# Questions on a Minibinder for an Archaeal DUF424 Protein

Target, a DUF424 domain-containing protein from Archaea: MIYLKINKTEQNEIIALCDSNLIGKSFSEKDLNLDVNERFYKGDVLDEDKIVKILMNARNINIVGEEAMRLAVKHNIVEKENIIKIKNIPHSIIFEI

Starting binder, a 63-residue minibinder: MDILLFLLRLMFRLAKEGKSRKEIKKEIDEYFEEFKKEEDDDKEDEKEAAKEFVYQLVDIVPN

The predicted pose of the binder on its target:
């Protein structure tokens, strides 16, 4: 199950896409840290076609987890080269300046 | 001013200067505290979301 959260700033949006089973967990490996806090990541459960529509129109996207990442790679939202793993949890961030 | 764009530009400038991840996070924290002092409190969620996004980006971008 995947959560999608829209985090708004004054002029921008940040989309957080996250596997639901990761909510509230923290992962650390060497100097890398991943905190899957509810405030940023706990959003709505949407069907895949709605998720893809939102992601394709977004500039700033934070993706965490195997399910969320598989969906993002399937629809060419994320390139595999831009995925890191922290305690075997895949994480990727897309942004535009 | 949009805090997301400001923090993104700050992070890239510091990375280009050769700062470590720890140093970049420290500077983001310092600027974020200055923003909190100078802005009203009703935009706290926006500020925290922008900081969270950029903070996590620091961990992903290679040196």
């Amino acid at each position: 199950m995947i959560y999608l959260k829209i985090n708004k700033t004054e002029q921008n949006e940040i989309i957080a896409l996250c596997d639901s089973n990761l909510i509230g967990k923290s992962f650390s490996e060497k100097d890398l840290n991943l905190d899957v806090n509810e405030r940023f990541y706990k959003g709505d459960v949407l069907d895949e076609d709605k998720i893809v529509k939102i992601l394709m129109n977004a500039r700033n996207i934070n993706i965490v987890g195997e399910e969320a990442m598989r969906l993002a790679v399937k629809h060419n939202i994320v390139e595999k080269e831009n995925i890191i793993k922290i305690k075997n949890i895949p994480h990727s961030i897309i942004f535009e300046i | 001013m949009d805090i997301l764009l400001f923090l993104l530009r700050l992070m890239f400038r510091l990375a280009k200067e050769g700062k470590s991840r720890k140093e970049i996070k420290k500077e983001i924290d310092e600027y974020f505290e200055e923003f909190k002092k100078e802005e009203d409190d009703d935009k706290e969620d926006e500020k925290e979301a922008a900081k969270e996004f950029v903070y996590q980006l620091v961990d992903i971008v290679p040196n």

All structures and binding outcomes here are computed, not measured, and no experiment has yet tested them.

The binder meets the target mainly through its helices 1 and 3. On helix 1, L4 lies against the target's N12 and I14, while L8 and F12 reach the target's F95 and I97. On helix 3, F53 sits at the centre of a nonpolar patch that includes the target's I14, F40, I93 and F95, with L57 and I60 beside it. Charged and polar groups surround this core: the target offers E10 near one end of the site and R39, Y41 and H91 elsewhere. The starting binder is the first template. Each design below is compared with the current template, and replaces it only if it is predicted to bind better.

## 1. Positions 46 and 50

What do the substitutions E to H at position 46 and A to W at position 50 do to the strength of the complex?

They are predicted to weaken it greatly, so the template stays. Both residues are on helix 3. In the template, E46 touches the target's T9 and hydrogen-bonds to the backbone of E10, while A50 only grazes T9 and I14. The variant's modelled pose is too uncertain to show new contacts. Tryptophan is far larger than alanine and may not fit, but the pair cannot be separated.

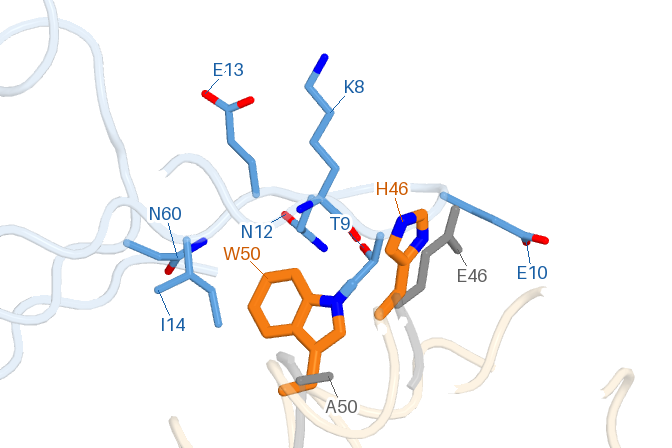
Close-up of E to H at position 46 and A to W at position 50, old side chains gray and new ones orange, with target residues including T9, E10 and I14 in blue. Only one of the repeated predictions is pictured each time, with dashes for its possible hydrogen bonds; some don't hold up in repeat predictions, and the text doesn't count them.

## 2. Position 45

Is this binder a worse binder after D to E at position 45 than the template is?

No, it is predicted to bind about the same, and the template is kept. D45, on helix 3, forms a salt bridge with the target's R39. E45 has no lasting contact with the target, although the neighbouring E46 now touches the target's K8. The substitution keeps the negative charge, which may be why losing the modelled salt bridge costs so little.

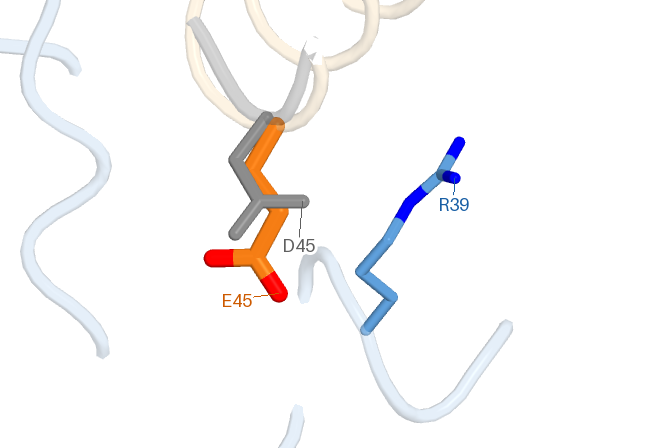
Close-up of D to E at position 45, with the target's R39.

## 3. Position 4

Characterise the binding outcome of L to E at position 4.

Impaired binding, according to the prediction; the template does not change. L4, on helix 1, rests against the target's N12 and I14. The variant's pose is not reliable enough to say where E4 goes. A likely reason for the loss is that a charged side chain is a poor replacement for a nonpolar one beside isoleucine.

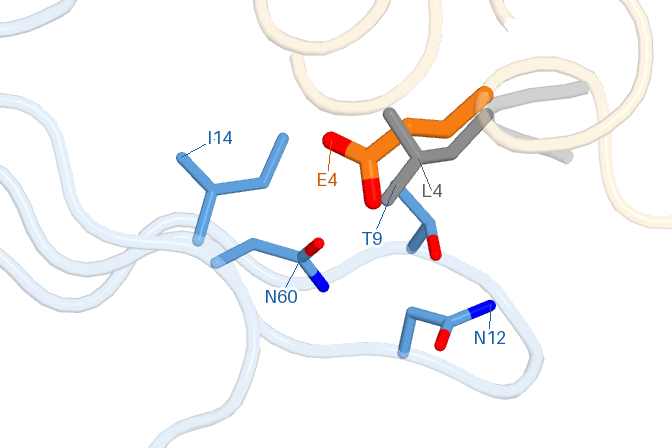
Close-up of L to E at position 4, the variant laid onto the earlier design's pose, with the target's T9, N12, I14 and N60.

## 4. Position 2

Would the variant with D to H at position 2 bind the target less well than the template?

Yes, less well, by prediction, and the template remains in place. D2 lies in the loop before helix 1. It hydrogen-bonds to the target's T9 and N12 and to the backbone of Q11, and also packs against Q11. No trustworthy pose shows what H2 does instead. Histidine lacks aspartate's carboxylate, so it probably cannot reproduce this set of hydrogen bonds.

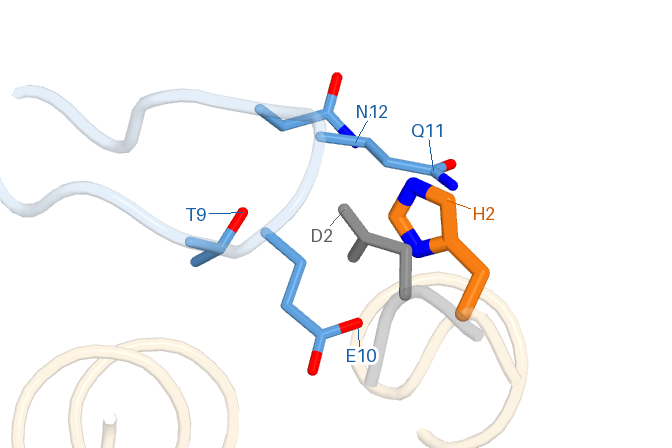
Close-up of D to H at position 2, with the target's T9, E10, Q11 and N12.

## 5. Positions 45 and 46

Should I expect D to R at position 45 together with E to Q at position 46 to leave binding to the target intact, or change it?

Change it, for the worse, the model predicts; the template stands. D45 pairs with the target's R39, and E46 contacts T9 and the backbone of E10. The new contacts cannot be read with confidence. R45 would bring a positive charge towards the positive R39, a plausible source of repulsion, but the share due to Q46 is unknown.

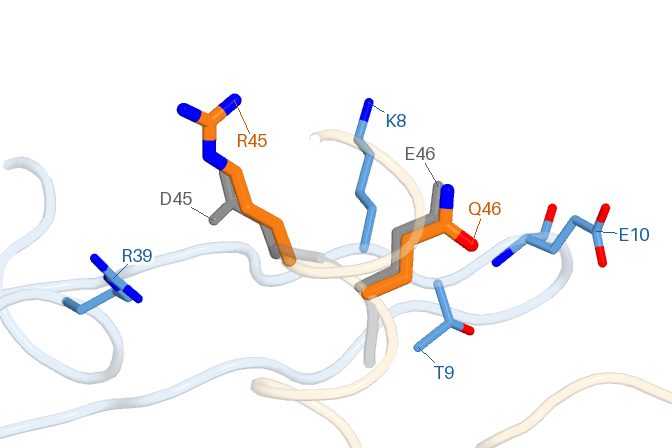
Close-up of D to R at position 45 and E to Q at position 46, with the target's K8, T9, E10 and R39.

## 6. Positions 4 and 56

How is the thermodynamic favourability of binding affected by L to I at position 4 and Q to I at position 56?

It is predicted to go down sharply, and the template is unchanged. L4 covers the target's N12 and I14. Q56, on helix 3, hydrogen-bonds to the target's Y41, N62 and H91. The variant has no dependable pose. I56 cannot make side-chain hydrogen bonds, which may matter here, whereas I4 is still nonpolar. Even so, the two effects are not isolated.

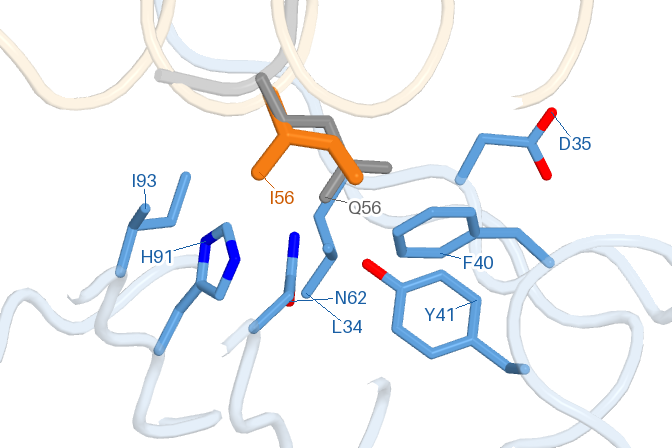
Close-up of Q to I at position 56, with target residues including Y41, N62 and H91.

## 7. Position 12

What does F to L at position 12 do to the strength of the complex?

It strengthens it, by prediction, and the F12L design becomes the template. On helix 1, F12 packs against the target's F95 and I97, and L12 touches the same two residues. Elsewhere, the binder's R9 now lies against I97 and E46 against K8. Leucine keeps the position nonpolar, but the contacts alone do not clearly explain the gain.

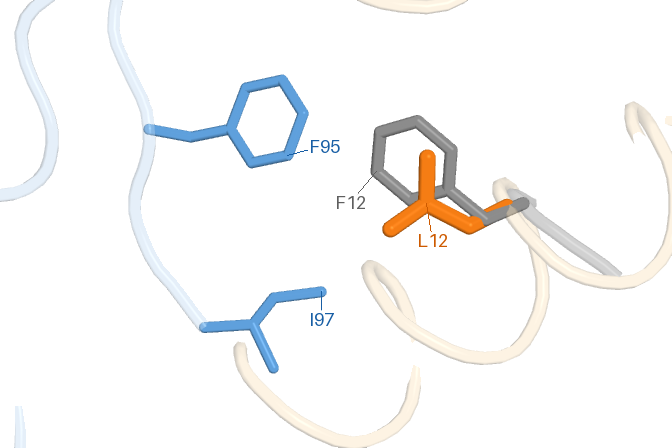
Close-up of F to L at position 12, with the target's F95 and I97.

## 8. Position 4

Is this binder a worse binder after L to S at position 4 than the template is?

Yes, it is predicted to bind far worse, so the F12L template continues. L4 again supplies a nonpolar surface to the target's N12 and I14. The model does not place the variant confidently enough to give S4 any contacts. Serine is small and polar, so it probably leaves I14 poorly covered.

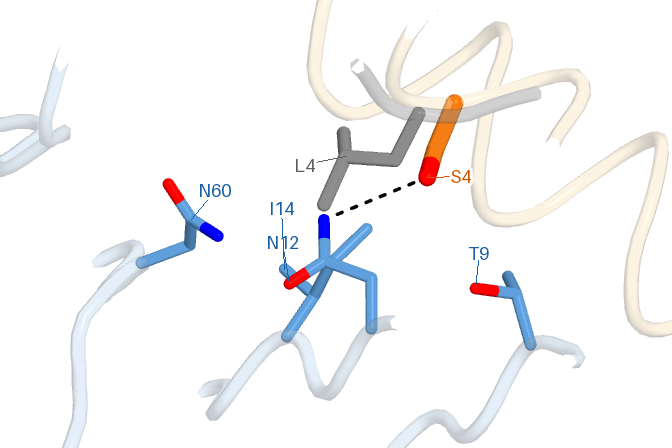
Close-up of L to S at position 4, with the target's T9, N12, I14 and N60.

## 9. Positions 25, 45 and 52

Characterise the binding outcome of K to E at position 25, D to N at position 45 and E to Y at position 52.

Impaired binding is predicted, and the template is retained. K25, on helix 2, hardly meets the target before or after. N45 loses the salt bridge with the target's R39. Y52 gains ground, packing on N37, F40 and Y41 and hydrogen-bonding to the backbone of D35, and the binder's R21 hydrogen-bonds to the backbone of D31. Meanwhile Q56 loses its hydrogen bonds to Y41, N62 and H91. Those polar losses may outweigh the gains, though no single substitution can be blamed.

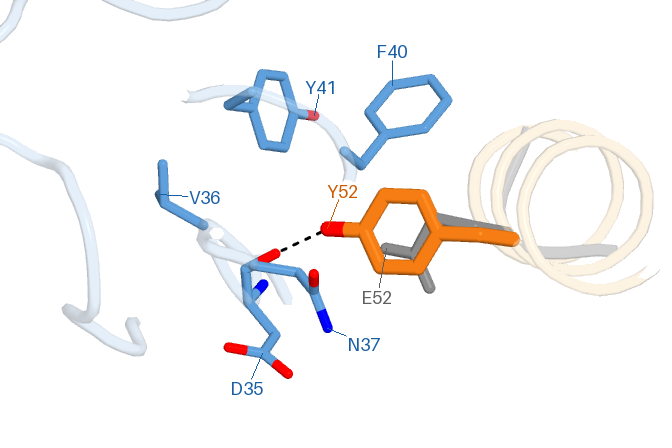
Close-up of E to Y at position 52, with the target's D35, V36, N37, F40 and Y41.

## 10. Positions 19, 46 and 52

Would the variant with K to Y at position 19, E to D at position 46 and E to V at position 52 bind the target less well than the template?

No, about as well, the prediction says, so the template is not replaced. Position 19, in a loop, has no steady contact with either residue. D46 keeps touching the target's T9 and hydrogen-bonds to the backbone of E10, but no longer packs on K8. V52 still packs on F40, as E52 does. Q56 loses its hydrogen bond to H91. The largely preserved contacts fit the flat result.

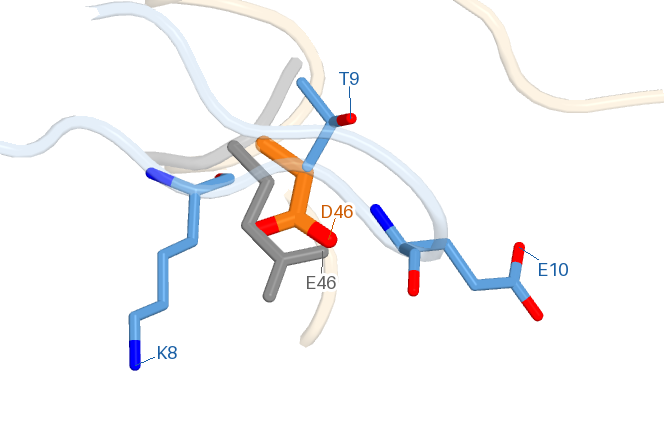
Close-up of E to D at position 46, with the target's K8, T9 and E10.

## 11. Positions 3 and 56

Should I expect I to S at position 3 and Q to N at position 56 to leave binding to the target intact, or change it?

Change it, for the better, by prediction; this design is the new template. I3, at the start of helix 1, has no steady contact, whereas S3 hydrogen-bonds to the target's E10 through both its backbone and its side chain. N56 keeps the hydrogen bond to Y41 and the packing on H91, but loses the bonds to N62 and H91. L4 also reaches T9, while A49 gives up N7 and F40, and D2 now sits near the like-charged E10. The new polar contacts at S3 may help, but the pair is not separated.

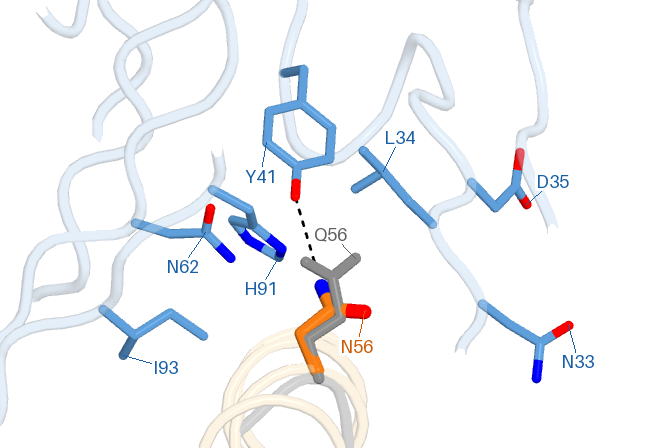
Close-up of Q to N at position 56, with target residues including Y41, N62 and H91.

## 12. Position 57

How is the thermodynamic favourability of binding affected by L to Q at position 57?

It is predicted to go down by a large margin, and the template holds. L57, on helix 3, packs against the target's I93 and F95. No confident contacts can be assigned to Q57. Glutamine is polar, so it is probably a poor partner for these two nonpolar side chains.

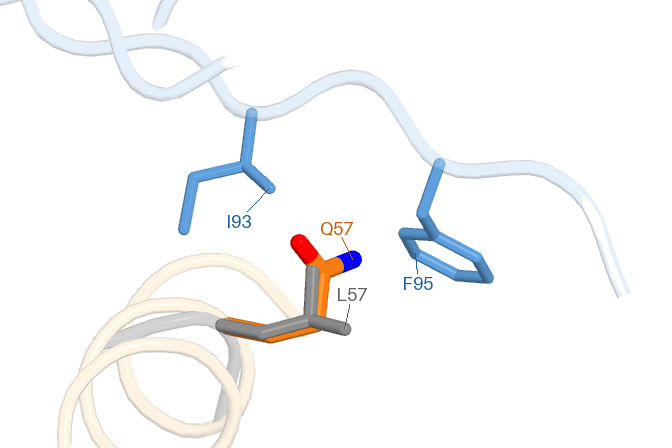
Close-up of L to Q at position 57, with the target's I93 and F95.

## 13. Positions 46, 48 and 59

What do E to H at position 46, E to D at position 48 and D to T at position 59 do to the strength of the complex?

They weaken it greatly, the model predicts, and the template stays. H46 still touches the target's K8, T9 and E10, and D48 keeps the salt bridge with R39. T59 still packs on L32 but loses D59's hydrogen bond to the backbone of N33. I60 also loses contact with H91 and S92, and K43 with E10. The lost bond at position 59 may contribute, but three substitutions came together and these contacts hardly account for so large a drop.

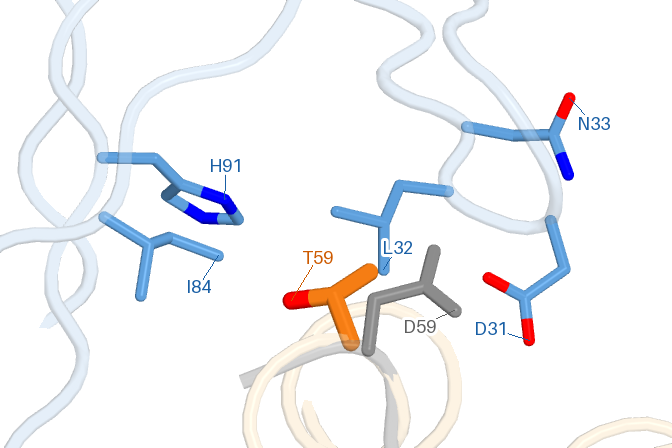
Close-up of D to T at position 59, with the target's D31, L32, N33, I84 and H91.

## 14. Position 61

Is this binder a worse binder after V to Y at position 61 than the template is?

No, it is predicted to bind better, and it becomes the template. V61, in the loop after helix 3, has no steady contact with the target. Y61 packs against the target's F95, although N56 loses its hydrogen bond to Y41. The likely gain is an aromatic surface against another aromatic ring.

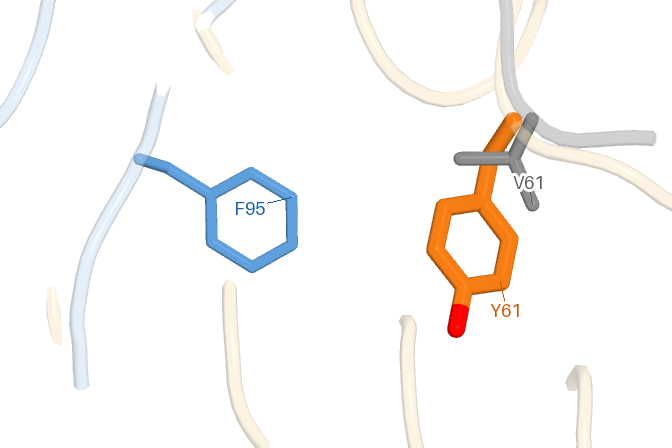
Close-up of V to Y at position 61, with the target's F95.

## 15. Positions 49, 55 and 60

Characterise the binding outcome of A to N at position 49, Y to L at position 55 and I to V at position 60.

Improved binding is predicted, and the triple variant takes over as the template. A49 only brushes the target, but N49 packs on N7 and hydrogen-bonds to R39 and to the backbone of K8. Position 55 has no steady contact before or after. V60 keeps I84, S92 and I93 and adds H91, while E52 gains a salt bridge with R39. The polar contacts of N49 are a plausible contributor, not an isolated cause.

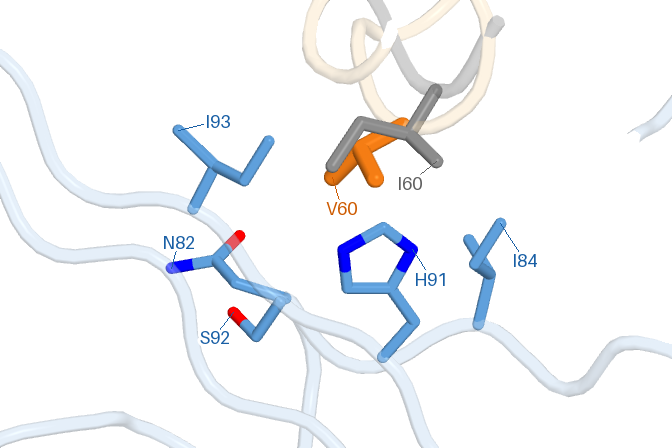
Close-up of I to V at position 60, with the target's N82, I84, H91, S92 and I93.

## 16. Positions 5, 43 and 60

Would the variant with L to R at position 5, K to H at position 43 and V to T at position 60 bind the target less well than the template?

No, about as well, by prediction, and the template is kept. R5 and H43 barely meet the target, much like the residues they replace. T60 still packs on the target's I84 and H91 but loses S92 and I93, and R9 loses I97. The contacts do not explain why these losses leave the prediction level.

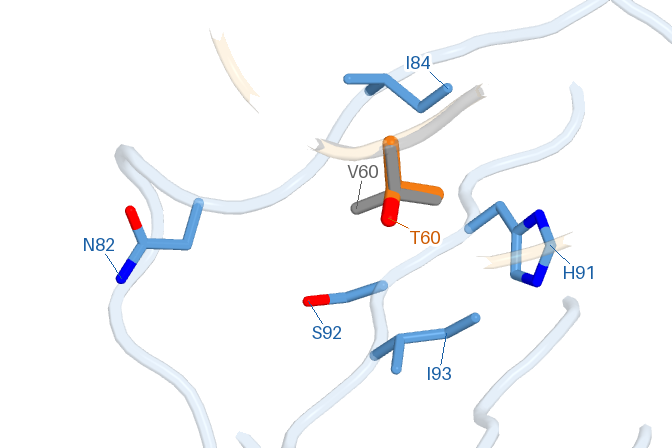
Close-up of V to T at position 60, with the target's N82, I84, H91, S92 and I93.

## 17. Position 46

Should I expect E to H at position 46 to leave binding to the target intact, or change it?

Leave it intact, the model predicts, so the template does not change. H46 touches the same target residues as E46: K8, T9 and E10. That unchanged footprint fits the level outcome. It also suggests that the large losses seen when this substitution came with others owe much to its partners, although those designs used earlier templates.

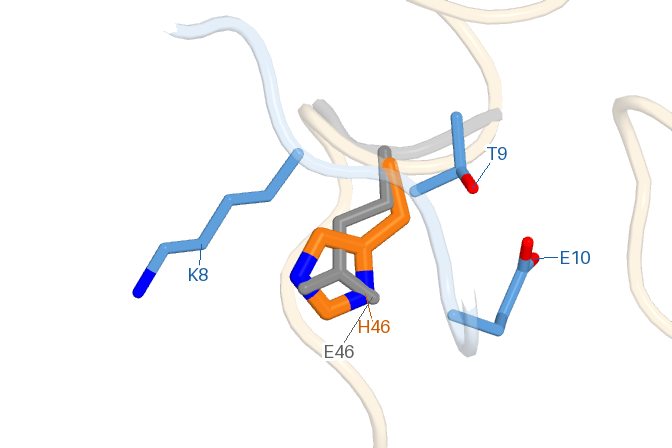
Close-up of E to H at position 46, with the target's K8, T9 and E10.

## The resulting binder

The best design is the template from question 15. It differs from the starting binder by I3S, F12L, A49N, Y55L, Q56N, I60V and V61Y, and is predicted to bind far better.

Final binder: MDSLLFLLRLMLRLAKEGKSRKEIKKEIDEYFEEFKKEEDDDKEDEKENAKEFVLNLVDVYPN

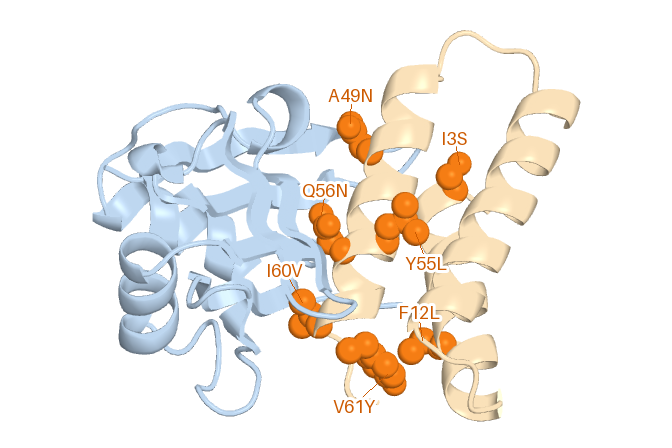
The whole final complex, target pale blue and binder pale orange, with the side chains that differ from the start as orange spheres.

## What this target wants from a binder

The predictions favor a nonpolar core. Position 4 wants leucine against the target's I14: glutamate and serine each lower predicted binding on their own. Position 57 wants leucine against I93 and F95, and glutamine there is costly. Position 12 favors leucine over phenylalanine. L8 and F53 fill out the same core but are never varied, so their importance is inferred from contacts alone. At position 61, tyrosine adds useful contact with F95. Position 60 accepts valine, and perhaps threonine, though both were tried only in company.

Around that core, the predictions favor well-placed polar groups. Aspartate at position 2 suits T9, Q11 and N12, and histidine does not replace it well. Serine at position 3 and asparagine at positions 49 and 56 belong to improved designs, but their separate contributions are unknown. Aspartate at position 59 bonds to the backbone of N33 and looks worth keeping, with the same doubt.

Some positions are forgiving. Position 46 takes histidine with little predicted change, and position 45 takes glutamate. Arginine or asparagine at position 45 appears only in weaker combinations, so keeping a negative charge near R39 is the cautious choice. The main things to avoid are polar side chains at positions 4 and 57 and, more tentatively, isoleucine at position 56 and tryptophan at position 50.